Researcher: The surface this binder is meant to cover is mostly beta strand, with a few loop residues at its edges. It belongs to a signal transduction histidine kinase from Nonomuraea, possibly a single domain of that protein.

The target sequence is: MRGGRSLAETLGEDLDEWSARTGITVETWALPDHDVPPRLADGIRRALREALANVERFSRPRVVSVAITVSPSGLRMTVADDGEGTGWELAGLRAVFAELGGRVSANHLPGQGTTLTGVVARAR

The starting design, a 67-residue minibinder, is: SIIKLTKEEKKEIKSYLIEPLDDIADKLDKALEEFGEDYSEEELEAKISNKLAKEWRKMKEKYRKAQ

Computed backbone of the complex, before any changes:
């Protein structure tokens, strides 16, 4: 049973709902351990939604790994899957990270899957 | 499902996930200085991103064994 509505709990609920709907296993390696300003929280949730949409539409993996950290040095989001798809569409993710003042890239390693890395230095 | 990690393992993963923010920018600057006549900024950024993705995969495998 989930308790209150911290950012970590909200992101965890988003991941659980996505996993239940898609049948894709989510391995969660890190989530933010504190709340952040609403604009950043909304951006993180939008970015996660866009990343998971890419996984679902283009990678068809068995497992996706998620790590999201926020610290004084910034936000880092890593989403990695073990699928064989290569056709991620990054326009939505780039738009979200641009609004946050950051960058995003995705890299596919044949036979090993796709890894998205998004960063926002000094995210507030 | 959250991967169960010790306090020290969590610190190591956070260090990896946080420290590369500054490291990525520094590595790109150095690569542009050294290879900018041969490669575009996008090509060099992709090479750096590829290296980071491989390192992340290795770290995940290290800690999956502990599960």
């Amino acid at each position: 049973m989930r308790g209150g509505r911290s950012l970590a709990e909200t992101l965890g609920e988003d991941l659980d709902e996505w996993s239940a709907r898609t049948g894709i296993t989510v391995e969660t390696w890190a989530l933010p351990d504190h709340d952040v300003p609403p604009r950043l929280a909304d951006g993180i949730r939008r970015a996660l939604r866009e990343a998971l949409a890419n996984v679902e539409r283009f990678s068809r993996p068995r497992v996706v790994s998620v790590a999201i950290t926020v610290s004084p040095s910034g936000l880092r989001m890593t989403v990695a899957d073990d699928g064989e798809g290569t056709g991620w569409e990054l326009a939505g993710l780039r738009a979200v990270f641009a609004e946050l003042g950051g960058r995003v890239s995705a890299n596919h390693l044949p036979g090993q899957g796709t890894t998205l890395t998004g960063v926002v230095a000094r995210a507030r | 499902s959250i991967i169960k990690l010790t306090k020290e393992e969590k610190k190591e993963i956070k260090s990896y996930l946080i420290e590369p923010l500054d490291d990525i920018a520094d590595k790109l600057d150095k690569a542009l200085e050294e290879f900018g006549e041969d490669y575009s900024e996008e090509e060099l950024e992709a090479k750096i991103s590829n290296k980071l993705a491989k390192e992340w995969r290795k770290m995940k495998e290290k800690y999956r064994k502990a599960q």

Modeller: Every structure and binding outcome here is computed by a prediction model, and none is measured. Each step mutates the best binder so far, the reference, and is compared with it. The starting design has two helices and no reliably predicted position on the target.

Researcher: Does E45D, in the binder's second helix, weaken or strengthen the association?

Modeller: It is predicted to do neither. Aspartate keeps the negative charge on a shorter side chain. Neither version docks convincingly, so there are no contacts to compare, and the starting design remains the reference.

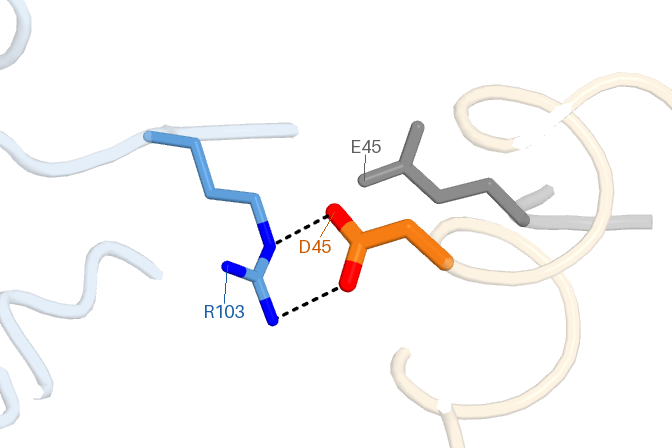
E45D is shown near target R103, with the old side chain gray, the new one orange and target residues blue. Each close-up shows one of several predicted models, with close polar atoms joined by dashes; a bond that most other predictions lack is treated as absent in the text.

Researcher: Imagine a binder differing only by L21F, in the first helix. How would its affinity compare?

Modeller: Predicted affinity is roughly unchanged. A larger, aromatic side chain leaves the placement just as uncertain, and the reference keeps leucine.

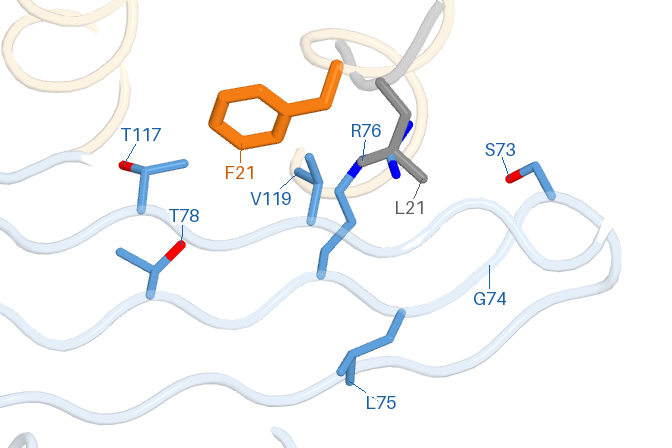
L21F is shown with target residues including S73, R76 and V119.

Researcher: What is your best estimate for E41D, in the second helix?

Modeller: It weakens binding, by this estimate, and is dropped. Aspartate generally suits a helix less well than glutamate, which might matter, but without a trustworthy pose no contact explains the decline.

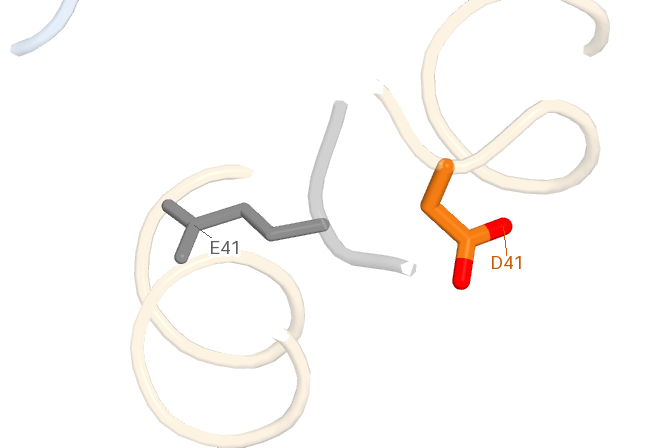
E41D is shown with the old binder overlaid on the new pose and no target residue near enough to draw.

Researcher: Suppose L21I were introduced. What would happen to binding?

Modeller: Probably little change, according to the model. Isoleucine has leucine's size but branches closer to the backbone. The binder still finds no definite position, and the reference stands.

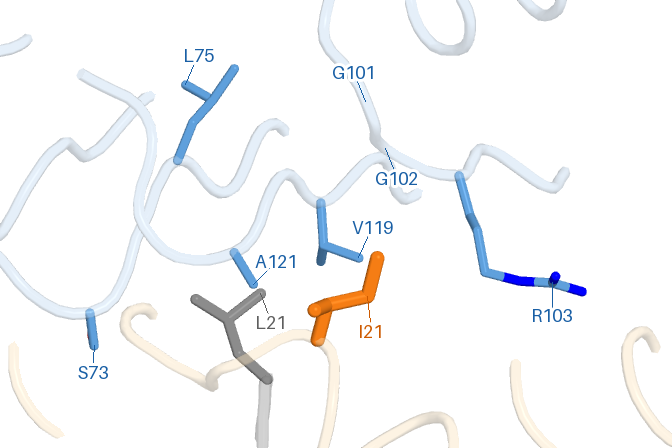
L21I is shown with target residues including S73, L75 and V119.

Researcher: Are L28E and E45L together an improvement or a regression?

Modeller: Neither; the pair is predicted to perform on par. The first helix gains a charge and the second loses one. Docking remains unresolved, and neither mutation is kept.

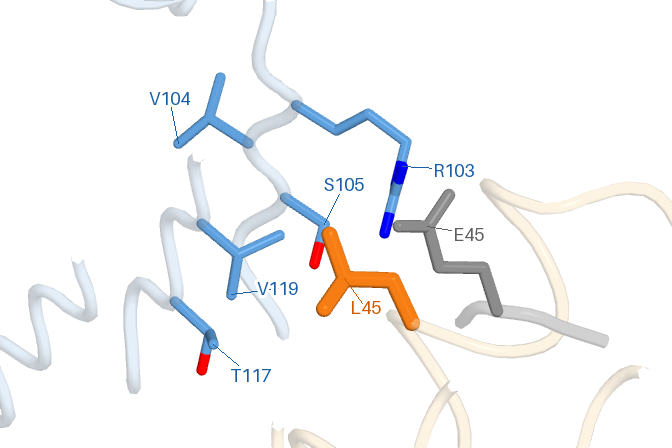
E45L is shown near target R103, S105 and V119, with the old binder overlaid on the new pose.

Researcher: Does W56M, in the second helix, weaken or strengthen the association?

Modeller: It weakens it in the prediction, so tryptophan stays. A broad, rigid ring system gives way to a flexible chain. Losing that flat surface may be the cost, though neither version has dependable contacts to confirm it.

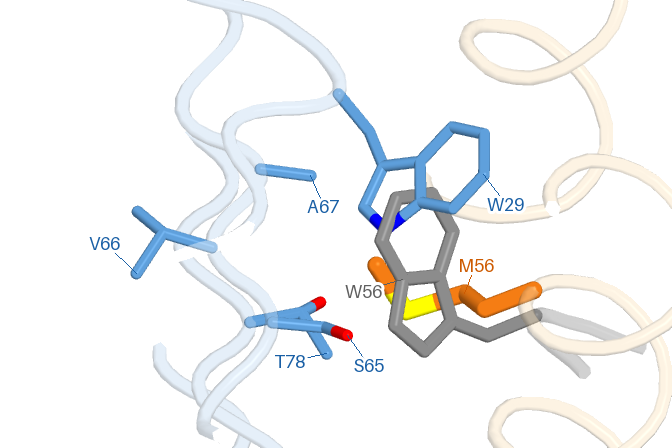
W56M is shown near target W29, A67 and T78, with the old binder overlaid on the new pose.

Researcher: How would affinity compare with only I3L, in the binder's opening loop?

Modeller: Computed affinity is comparable. One hydrophobic side chain replaces its isomer, the pose stays uncertain, and the reference is unchanged.

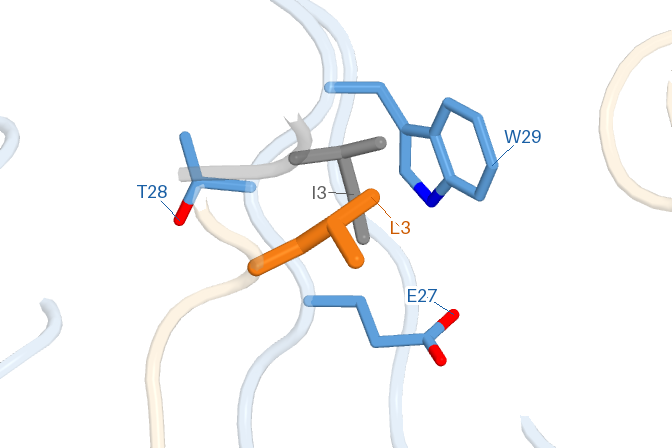
I3L is shown with target E27, T28 and W29.

Researcher: Would you estimate that I13V with K54R strengthens, weakens or preserves binding?

Modeller: It preserves it, by this estimate. Valine trims a carbon from the first helix, and arginine keeps a positive charge on the second. No clear interface emerges, and neither carries forward.

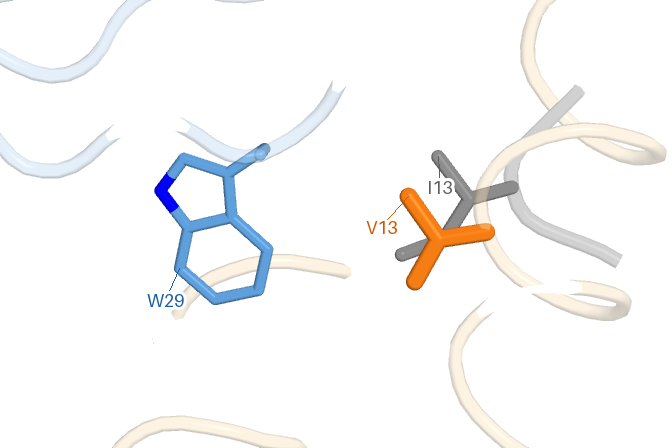
I13V is shown with target W29.

Researcher: Suppose L21V came in with K60R, which is in the second helix. What would happen?

Modeller: The model expects little change, and the pair is set aside. Position 21 has now taken larger, reshaped and smaller hydrophobic residues without a clear effect. With the binder never securely placed, that says little about its preferences at an interface.

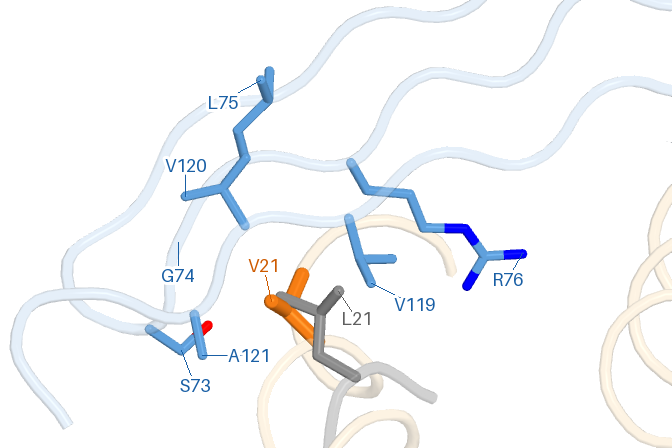
L21V is shown with target residues including S73, R76 and V119.

Researcher: Is P20A, in the first helix, an improvement or a regression?

Modeller: Neither, as predicted binding is on par. Alanine restores the backbone hydrogen bond donor that proline lacks, which usually helps a helix, but the pose remains undefined. Proline stays.

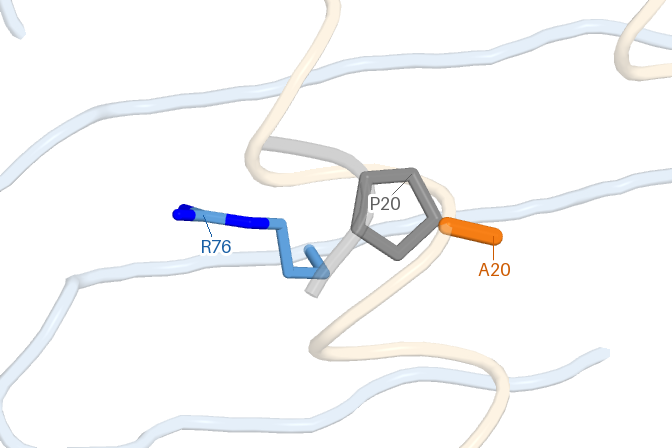
P20A is shown with target R76.

Researcher: Does S1A, at the tip of the opening loop, weaken or strengthen the association?

Modeller: It does neither in the model. Removing the hydroxyl brings no credible docking, so the starting design is still the reference.

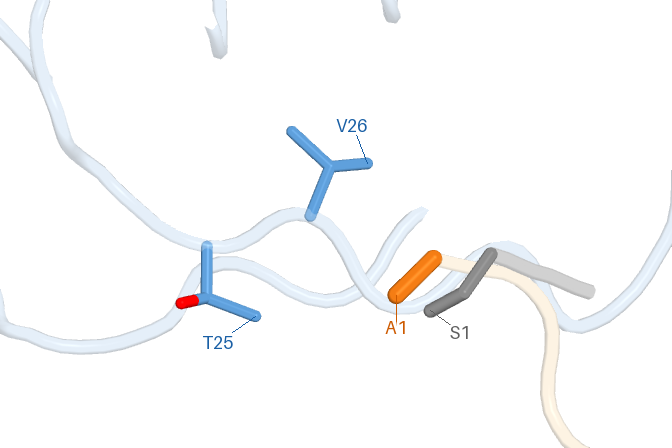
S1A is shown with target T25 and V26.

Researcher: Imagine a version differing only by W56F. How would its affinity compare?

Modeller: Its predicted affinity is higher, and it becomes the reference. Where the tryptophan version has no reliable pose, this one does, with F56 lying against target W29, S65, A67, T78 and A80. Small side chains beside a tryptophan offer a shallow bed for a ring. Since methionine does worse than tryptophan, smaller size alone is not enough. I infer that the patch suits a flat, rigid group more compact than tryptophan.

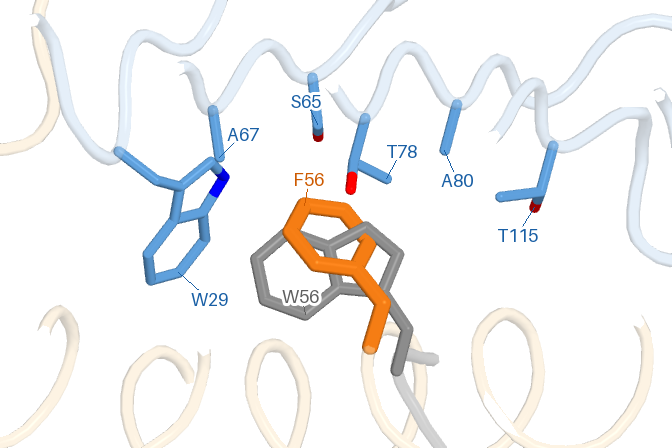
W56F is shown with target residues including W29, S65, A67, T78 and A80.

Researcher: What is your best estimate for S49L, also in the second helix?

Modeller: It strengthens binding, by this estimate, and joins W56F in the reference. Serine makes a hydrogen bond to target S105. Leucine gives that up and nestles against target R103, V104, S105, T117 and V119. Valine, threonine's methyl group and arginine's carbon chain all offer nonpolar surface. Covering it is probably worth more than the hydrogen bond, which water can readily replace.

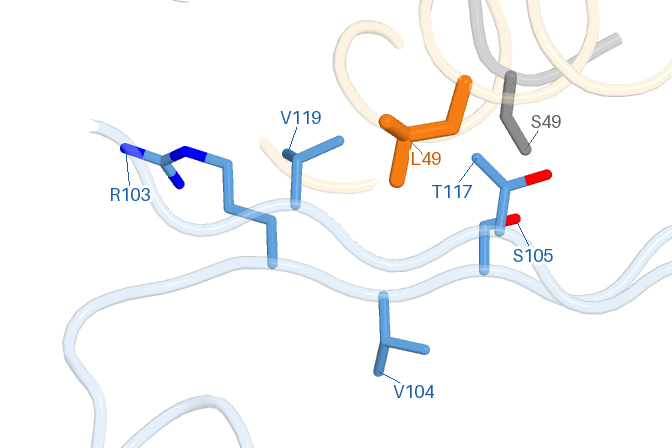
S49L is shown with target R103, V104, S105, T117 and V119.

Researcher: Suppose I13V were introduced with A46E, in the second helix. What would happen?

Modeller: Binding would likely improve, the model says, and both are kept. V13 rests against target W29 as isoleucine does, and position 46 only grazes target S105 as either alanine or glutamate. Elsewhere, binder I3 loses contact with target E27. These contacts don't explain the gain. The earlier neutral result for I13V involves another partner mutation and an unsettled pose, so neither mutation can take the credit.

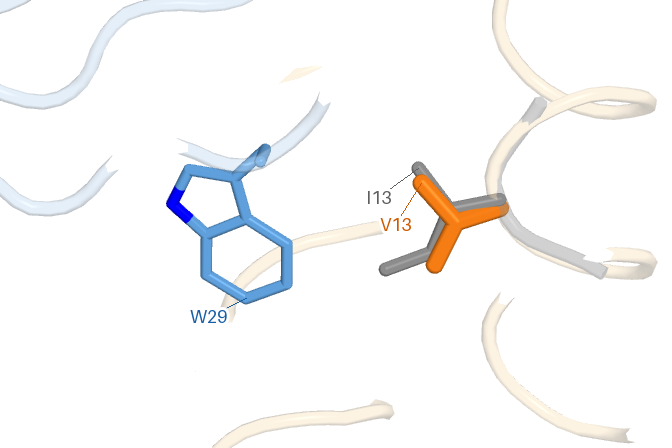
I13V is shown with target W29.

Researcher: Is I3P with K60R an improvement or a regression?

Modeller: A predicted regression, so both are discarded. Binder I3 leans on target W29, whereas proline holds no lasting contact with the target. Position 60 touches target W29 and hydrogen bonds to target S65 as either lysine or arginine. Binder I18 also loses contact with target S71. Proline's short ring and restricted backbone make it the likelier cause, but this step doesn't separate the two mutations.

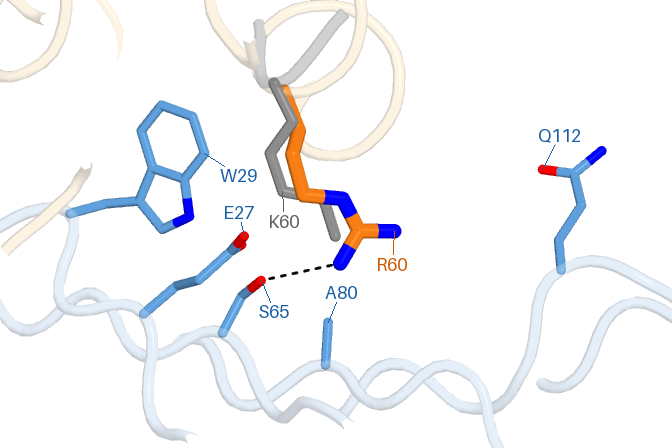
K60R is shown with target residues including E27, W29 and S65.

Researcher: Does L52V, in the second helix, weaken or strengthen the association?

Modeller: It weakens it greatly in the prediction, and leucine stays. L52 sits against target R76 and T117, and its backbone hydrogen bonds to that arginine. Valine keeps only the T117 contact, and the pose shifts. Binder S1 loses its backbone pairing with target T28, while binder I3 and L17 leave target W29 and A67, respectively. The binder's first two residues instead meet target L15, D16 and S19. Valine is shorter and less comfortable in a helix, so I infer that leucine's reach helps hold the whole binder in register.

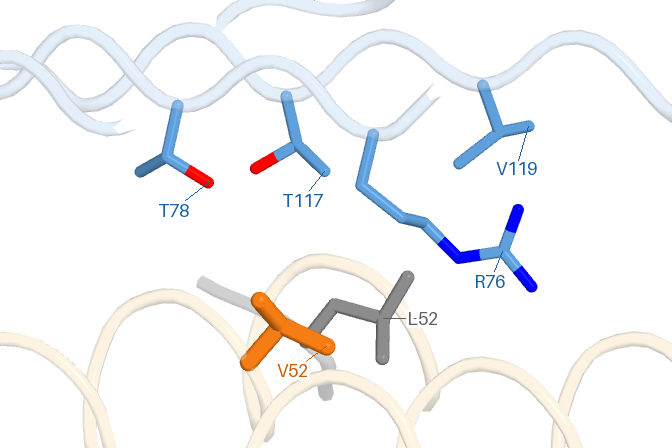
L52V is shown with target R76, T78, T117 and V119.

Researcher: Imagine D22S in the first helix together with Y63R in the second. How would affinity compare?

Modeller: Predicted affinity is far lower, and the reference stands. Binder D22 hydrogen bonds to target S73, while serine makes no consistent contact. R63 still touches target W29, though without tyrosine's aromatic ring. Binder L17 loses its contacts with target A67 and R76, and binder L49 parts from target T117. New contacts appear, from binder I3, Y16 and R57 to target E27, R76 and G113, respectively, but apparently don't compensate. Either mutation, or both, could be responsible.

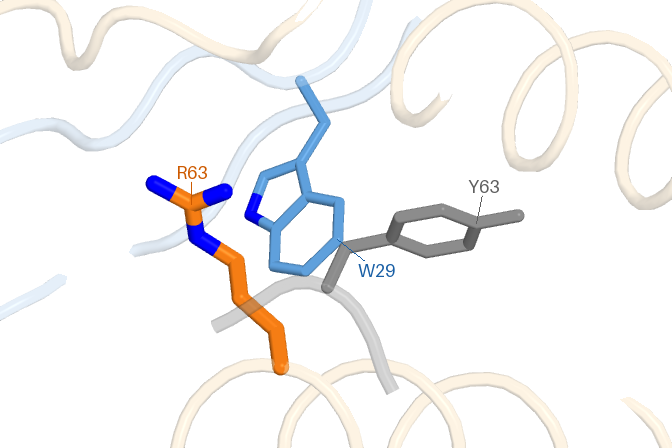
Y63R is shown with target W29.

Researcher: Would you estimate that I3L with K14V, in the first helix, strengthens, weakens or preserves binding?

Modeller: It strengthens it, by this estimate, and both enter the reference. L3 touches target E27 as well as the W29 that isoleucine reaches. Position 14 trades a salt bridge with target D33 for a glancing contact with target A30. Binder S1 exchanges its backbone pairing with target T28 for packing and a side-chain hydrogen bond to that residue's backbone. Binder I2 gains contact with target T25, while binder L17 leaves target A67.

A closer fit of the opening loop may outweigh the lost salt bridge. Still, I3L alone is neutral in the poorly placed starting design and K14V has no step of its own, so the gain belongs to the pair.

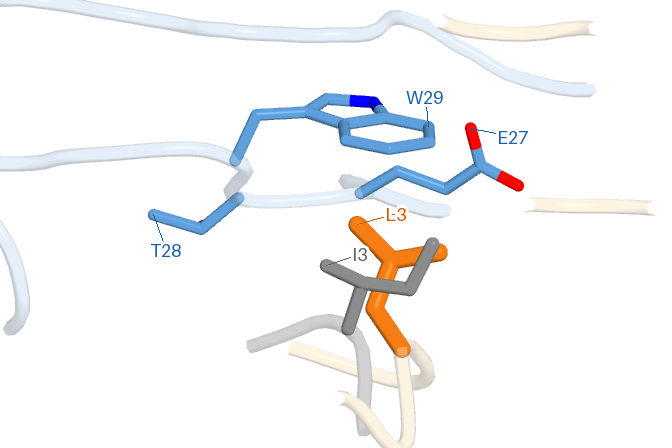
I3L is shown with target E27, T28 and W29.

Researcher: Which design comes out best overall?

Modeller: The one carrying I3L, I13V, K14V, A46E, S49L and W56F. It is predicted to bind far better than the starting design, with a confidently modelled interface.

Its sequence is: SILKLTKEEKKEVVSYLIEPLDDIADKLDKALEEFGEDYSEEELEEKILNKLAKEFRKMKEKYRKAQ

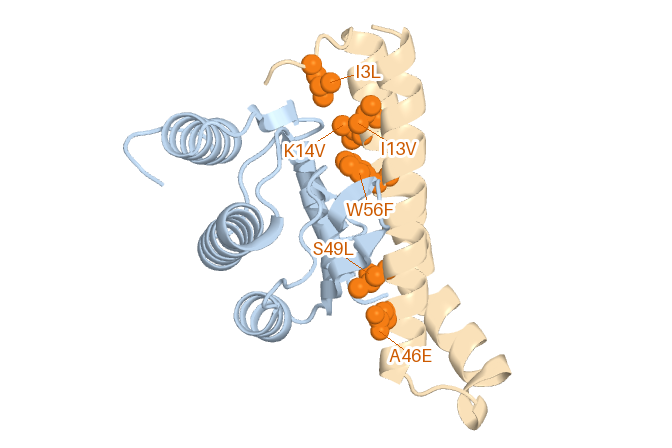
The final complex is shown with the target pale blue, the binder pale orange and side chains that differ from the start as orange spheres.

Researcher: So what does this target want from a binder?

Modeller: The predictions favor hydrophobic side chains of the right shape along the second helix, laid across the target's strands. The clearest evidence is for a compact aromatic ring at binder 56, leucine at 49 over target V104, T117 and V119, and leucine at 52 against target R76 and T117.

They also favor surrounding target W29, which binder L3, L5, V13, F56, M59, K60, Y63 and R64 all touch. On the first helix, binder L17, I18 and L21 cover the stretch from target T69 to R76. Polar contacts complete the modelled interface: binder E45 and R64 form salt bridges with target R103 and E27, respectively, binder D22 hydrogen bonds to target S73, and binder R57 to target N107 and T115. Their individual worth isn't established.

The predictions argue against methionine or tryptophan at 56, serine at 49, valine at 52 and, less informatively, aspartate at 41. They also disfavor I3P with K60R, and D22S with Y63R, as pairs. Two favored steps give up a hydrogen bond or salt bridge, so such a contact need not be kept at the expense of a closer nonpolar fit.